# Nanobody mutants against a bacterial DUF1902 domain-containing protein

Target sequence: MSVIFEATIKVDNTNSWFIELKDTVDGRVELCEDLDVFEVKMLELSQDYGGNVDEVKWLKDDNVSPIIIDEIRIKMAQTKAKIEEERGESLTPKDSL

Starting nanobody, numbered sequentially along the chain: EVQVVESGGGLVQPGGSLRLSCAASGFPSDVGPLTFGWYRQAPGNQHERVAIIFSMGRIKYPDSVKGRFTISRDNAKNTGYLQMNSLKSEDTAVYYCATLAKNAMKVVYLYWGQGTQVTVSS

Backbone model:
């Protein structure tokens, strides 16, 4: 049996995006208002499978604009260097200069 | 192959300290910073999250450990840490490291370690 999660991008009454995370194996559904909640819900759903999730399918509702999709995609693609720059943090041990 | 291995557990007196480590290896080089979650389970209980550091660096603790536990990570080594201070008998549990790595909306990787025992004897 394949463990498949579905992540559906949605917008609420205020045009704020959120992610509906569905475990397609057992039907559990979690609503994630941001990517931090998405990460924690992904981890906690995966506990039943020892973290072995075969696929995360990305979906969107018809009323979700391409601008919103691009915002989410960019946030999910951030690298260590970019996160350091945006937060003013060093993610490596050689930041003492 | 991905491996997630916890270490640093053991027996400690109440009021003592332990530092847990979570060594993660085998993730593709093109993922962003790893998310580390620390969870604990005592016999007969569900898993309880005690600390998480998200990929973007935000940290959260539940009230039961806030001020006593500190999570950190070393992204160069893909290693997460949990410093546990002022330990209480209620902290006795098996502690698990859970990891998440991602690369945009393409691939999401999730792995849980096998756990390390922490015992706080009263």

All structures here are computed rather than measured, so every effect on binding is a prediction.

## CDR2 and the base of CDR3

S55N is predicted to be damaging. In the binder's CDR2, Ser55 hydrogen-bonds to target Glu39 through both backbone and side chain. Asparagine keeps only the backbone bond, and binder Ile52 loses contact with target Val40, suggesting that the larger amide fits poorly.

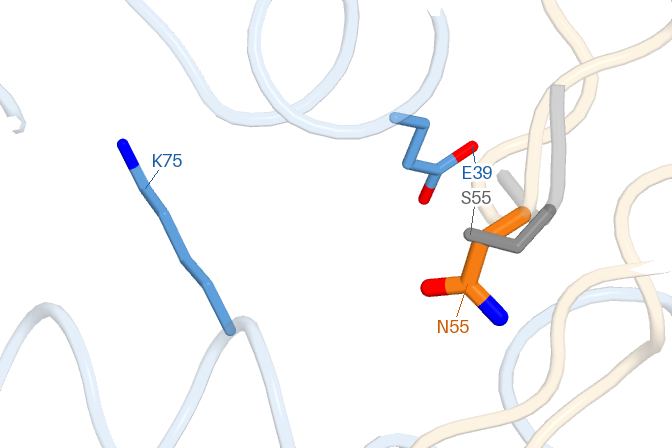
S55N beside target Glu39 and Lys75, with the old side chain gray, the new one orange and target residues blue. Throughout, dashed lines are the polar contacts of just the one model drawn; the text goes by what most predictions agree on, which may be fewer bonds.

T99Y also has a damaging predicted effect. Either residue at this CDR3 position only grazes target Leu43. Binder Asn75 gains contact with target Arg87, but binder Phe54 and Arg58 stop packing against target Glu39 and Asp36, respectively. The bulky ring may disturb the interface indirectly.

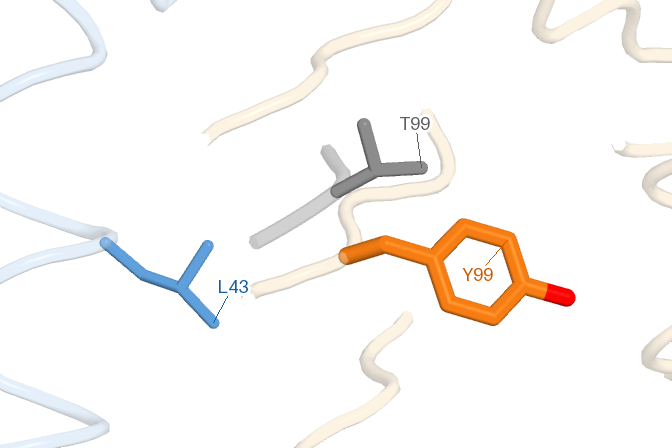
T99Y with target Leu43.

M56S is predicted to be advantageous and becomes the running best. Binder Met56 merely brushes target Gln78, while serine lies lightly against target Asp36 and Thr79. Binder Arg58 loses its packing on Asp36. No firm new contact explains the gain, though a small polar residue may suit this spot better than a long, poorly buried hydrophobic one.

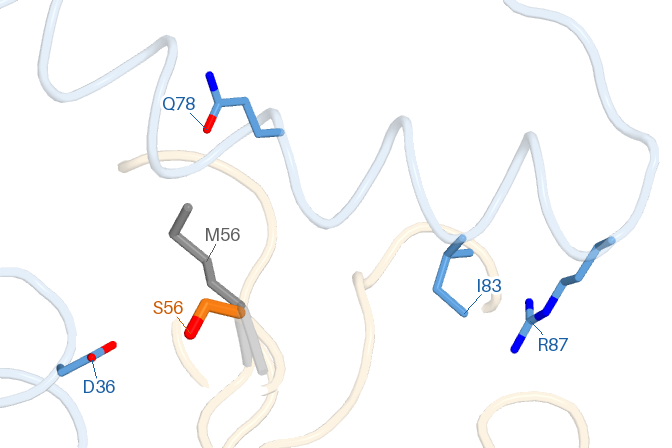
M56S among target Asp36, Gln78, Ile83 and Arg87.

## Across the three CDRs

S29G is tolerated in the model, with no clear change, and is not kept. Neither serine nor glycine at this CDR1 position makes lasting contact with the target.

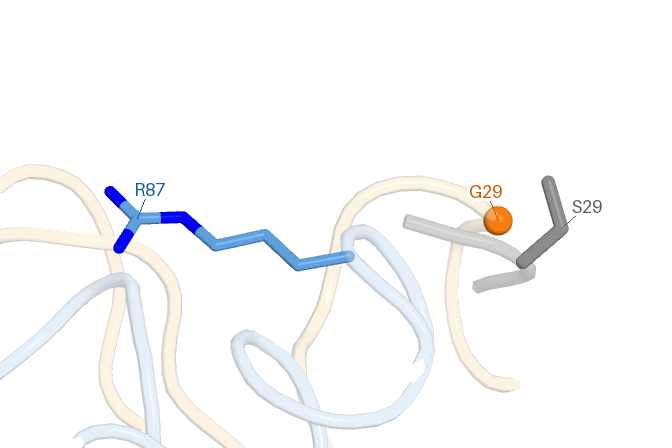
S29G with target Arg87.

V108I comes out as advantageous in the prediction and is carried forward. In CDR3, binder Val108 rests against target Met42 and Val56. Isoleucine keeps both and also reaches target Phe38 and Trp58, while binder Leu110 picks up target Phe5. The extra carbon probably fills this hydrophobic patch between helix and strand more completely.

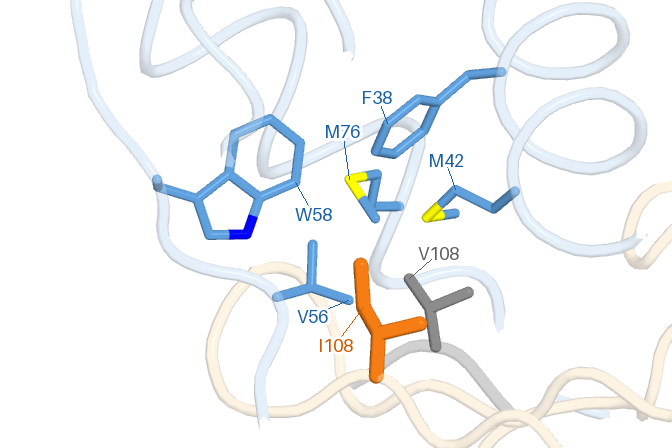
V108I among target Phe38, Met42, Val56, Trp58 and Met76.

R58H is predicted to be neutral, so arginine stays. The salt bridge from binder Arg58 to target Asp36 becomes a hydrogen bond from histidine. Binder Ser56 also bonds to Asp36, and binder Phe54 reaches target Val40, which may offset the lost charge pairing.

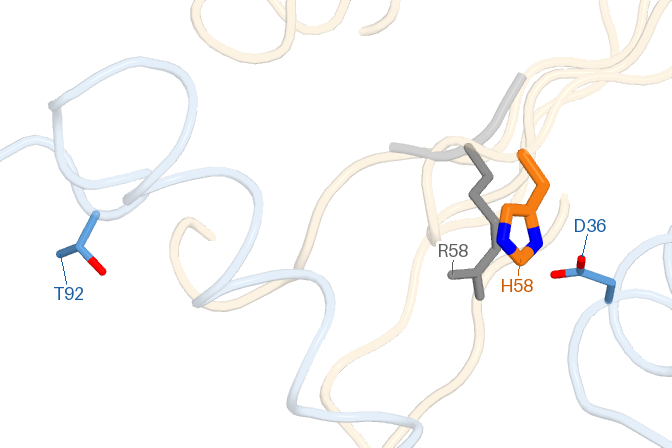
R58H with target Asp36 and Thr92.

A98D is predicted to be severely damaging. Binder Ala98 lightly touches target Leu43, whereas aspartate finds no stable partner. The nanobody shifts, binder Tyr39 loses its hydrogen bond and packing with target Glu44, and binder Arg49 leaves target Val40. A likely cause is the cost of burying a charge beside a hydrophobic stretch of helix.

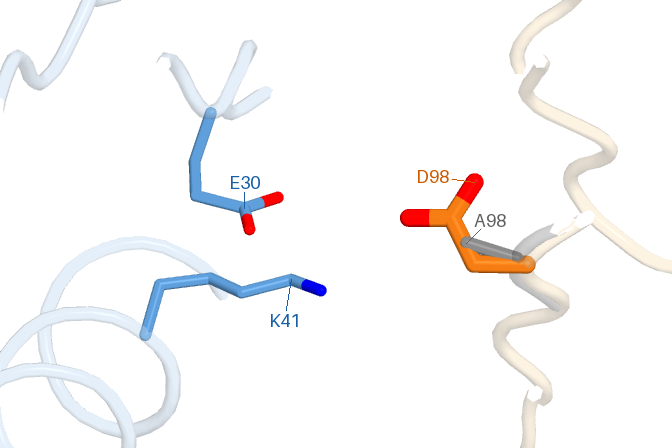
A98D with target Glu30 and Lys41, the old binder overlaid on the new pose.

K106F has an advantageous predicted effect and joins the running best. Binder Lys106 has no persistent contact, but phenylalanine packs against target Trp58, Ile72, Arg73 and Met76. The pose shifts, and Phe106 takes over the packing and backbone hydrogen bond that binder Met105 had with Trp58. The aromatic ring plausibly suits this largely nonpolar surface better than a charged chain does.

Elsewhere, binder Thr35 and Phe54 gain packing on target Glu39 and Val40, respectively, and binder Ser56 bonds to target Asp36. Binder His47 loses its hydrogen bond to target Gln47.

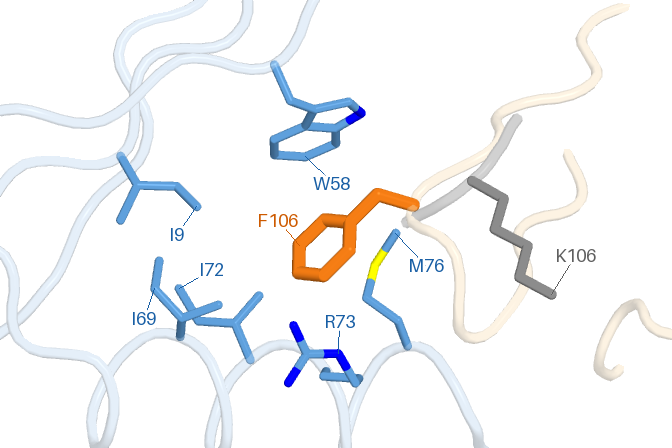
K106F among target Ile9, Trp58, Ile69, Ile72, Arg73 and Met76.

## Around target Asp36 and Glu39

R58G is predicted to be tolerated, leaving the running best as it is. Glycine gives up the salt bridge to target Asp36, and binder Ser55 loses its side-chain bond to target Glu39. Together with the histidine mutant, this suggests that the bridge is dispensable.

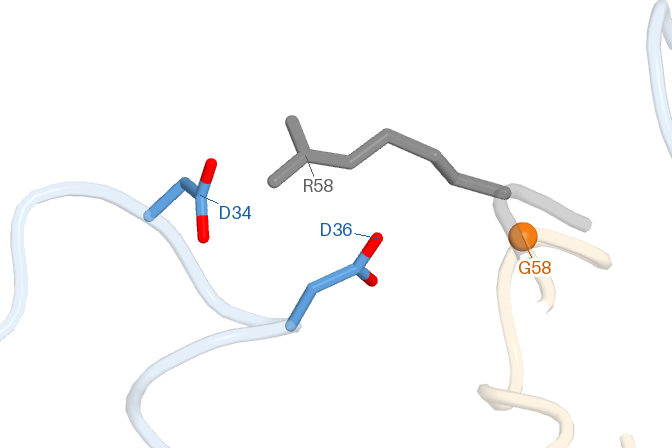
R58G with target Asp34 and Asp36.

S56D is damaging in the model. The hydrogen bond from binder Ser56 to target Asp36 gives way to contact with target Ile83. Binder Ile108 regains target Met42, but binder Thr35 loses packing on target Glu39, and binder Arg49 and Ile52 both leave target Val40. Repulsion between the two aspartates is a plausible cause.

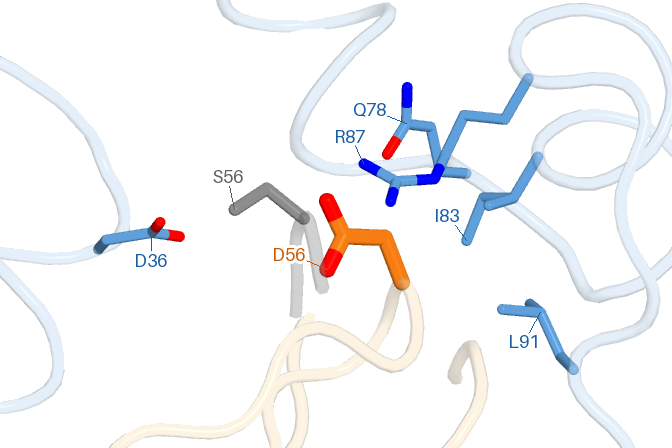
S56D among target Asp36, Gln78, Ile83, Arg87 and Leu91.

K102R makes little predicted difference and is not kept. Like binder Lys102, arginine forms a salt bridge with target Glu39 and lies against target Met76. It trades contact with target Leu35 for a hydrogen bond to the backbone of target Lys75, while binder Ser55 loses its side-chain bond to Glu39. Either long, positive side chain appears to serve.

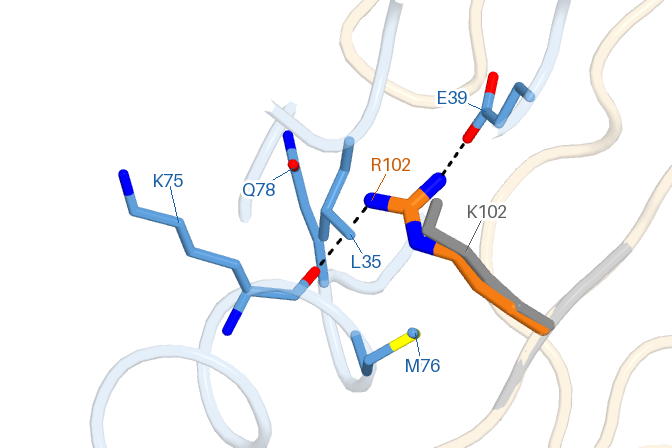
K102R among target Leu35, Glu39, Lys75, Met76 and Gln78.

## Along the target's helices

For N103K, the predicted effect is damaging. Both asparagine and lysine at this CDR3 position only skim target Met76, and binder Phe106 even gains contact with target Ile9. The contacts do not explain the result.

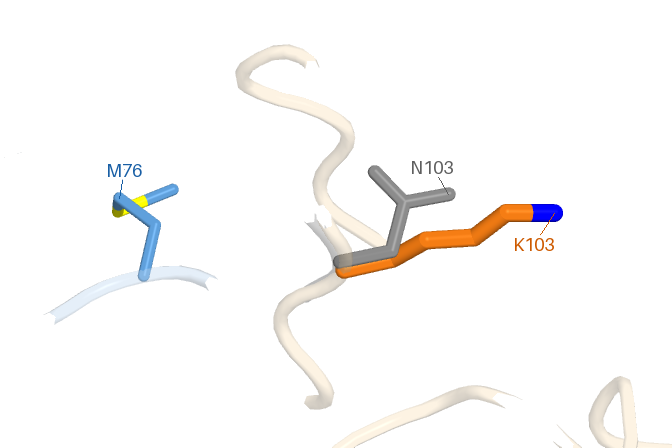
N103K with target Met76.

S55R is likewise predicted to be damaging. Arginine abandons both of binder Ser55's bonds to target Glu39 and bonds to the backbone of target Met76 instead. The nanobody moves, binder Arg49 and Ile52 lose target Val40, and binder Ser56 loses its bond to target Asp36. As with asparagine, size seems the likely problem, since other mutants lose the serine's side-chain bond without clear cost.

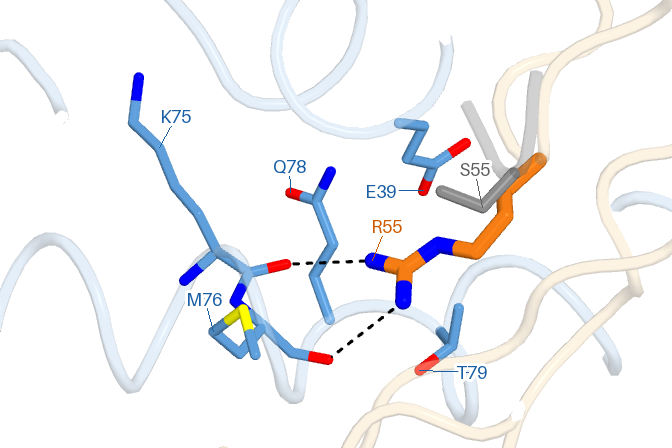
S55R among target Glu39, Lys75, Met76, Gln78 and Thr79.

A104G is computed to be damaging. Binder Ala104 sits against target Ala77, while glycine only grazes target Arg73, Met76 and Ala77. Binder Thr35 loses packing on target Glu39, binder Ile108 gains target Met42, and binder Leu110 swaps target Gly51 for Val53. Removing the methyl group may both cost a snug contact and loosen CDR3.

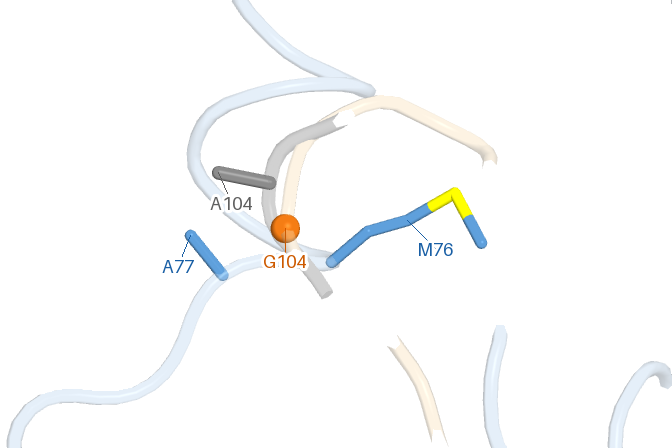
A104G with target Met76 and Ala77.

P33L is tolerated in the prediction but not adopted. In CDR1, leucine keeps proline's contact with target Thr79 and exchanges target Ile83 for Lys80, while binder Ala104 loses target Ala77. The changes seem to balance.

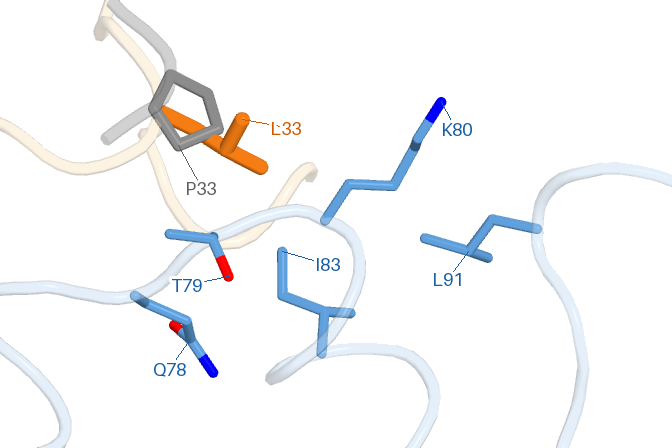
P33L among target Gln78, Thr79, Lys80, Ile83 and Leu91.

F54I is predicted to be neutral, and binder Phe54 stays. Both side chains cover target Asp36, Glu39 and Val40, so an aromatic ring appears unnecessary. The pose shifts, packing on Glu39 passes from binder Thr35 to binder Lys102, and binder Arg49 leaves Val40.

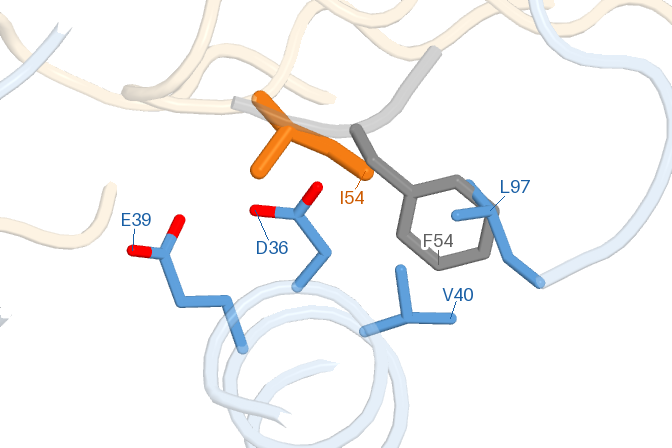
F54I among target Asp36, Glu39, Val40 and Leu97.

## The whole interface

The best design overall carries M56S+V108I+K106F, a combination predicted to be strongly advantageous over the start.

Final sequence: EVQVVESGGGLVQPGGSLRLSCAASGFPSDVGPLTFGWYRQAPGNQHERVAIIFSSGRIKYPDSVKGRFTISRDNAKNTGYLQMNSLKSEDTAVYYCATLAKNAMFVIYLYWGQGTQVTVSS

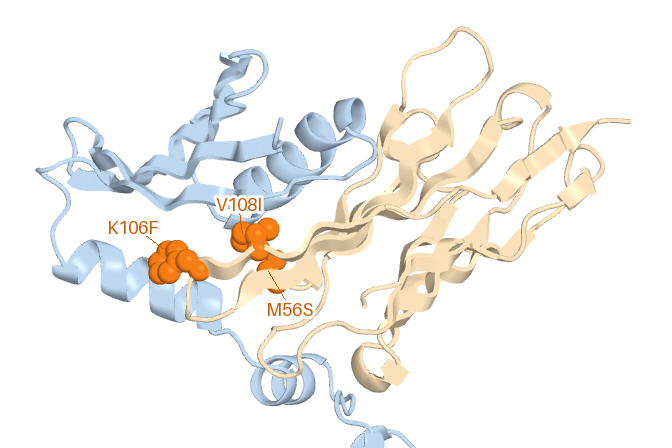
The final complex, with the target pale blue, the binder pale orange and the side chains of M56S+V108I+K106F as orange spheres.

The predictions favor hydrophobic CDR3 side chains around target Trp58: binder Phe106 toward target Ile72 and Met76, and binder Ile108 toward target Phe38 and Val56. Binder Leu100, Leu110 and Trp112 extend the contact along the target helix from Met42 to Gln47, and framework Tyr39 and Arg49 pair with target Glu44, although none of these five is varied here.

Facing target Asp36 and Glu39, the models prefer small, uncharged hydrogen-bonding residues at binder positions 55 and 56. They accept phenylalanine or isoleucine at 54 and lysine or arginine at 102, while binder positions 29, 33 and 58 tolerate the substitutions tried.

The predictions also favor keeping binder Thr99, Asn103 and Ala104, and avoiding larger side chains at 55, a negative charge at 56 and, above all, a negative charge at 98 beside target Leu43.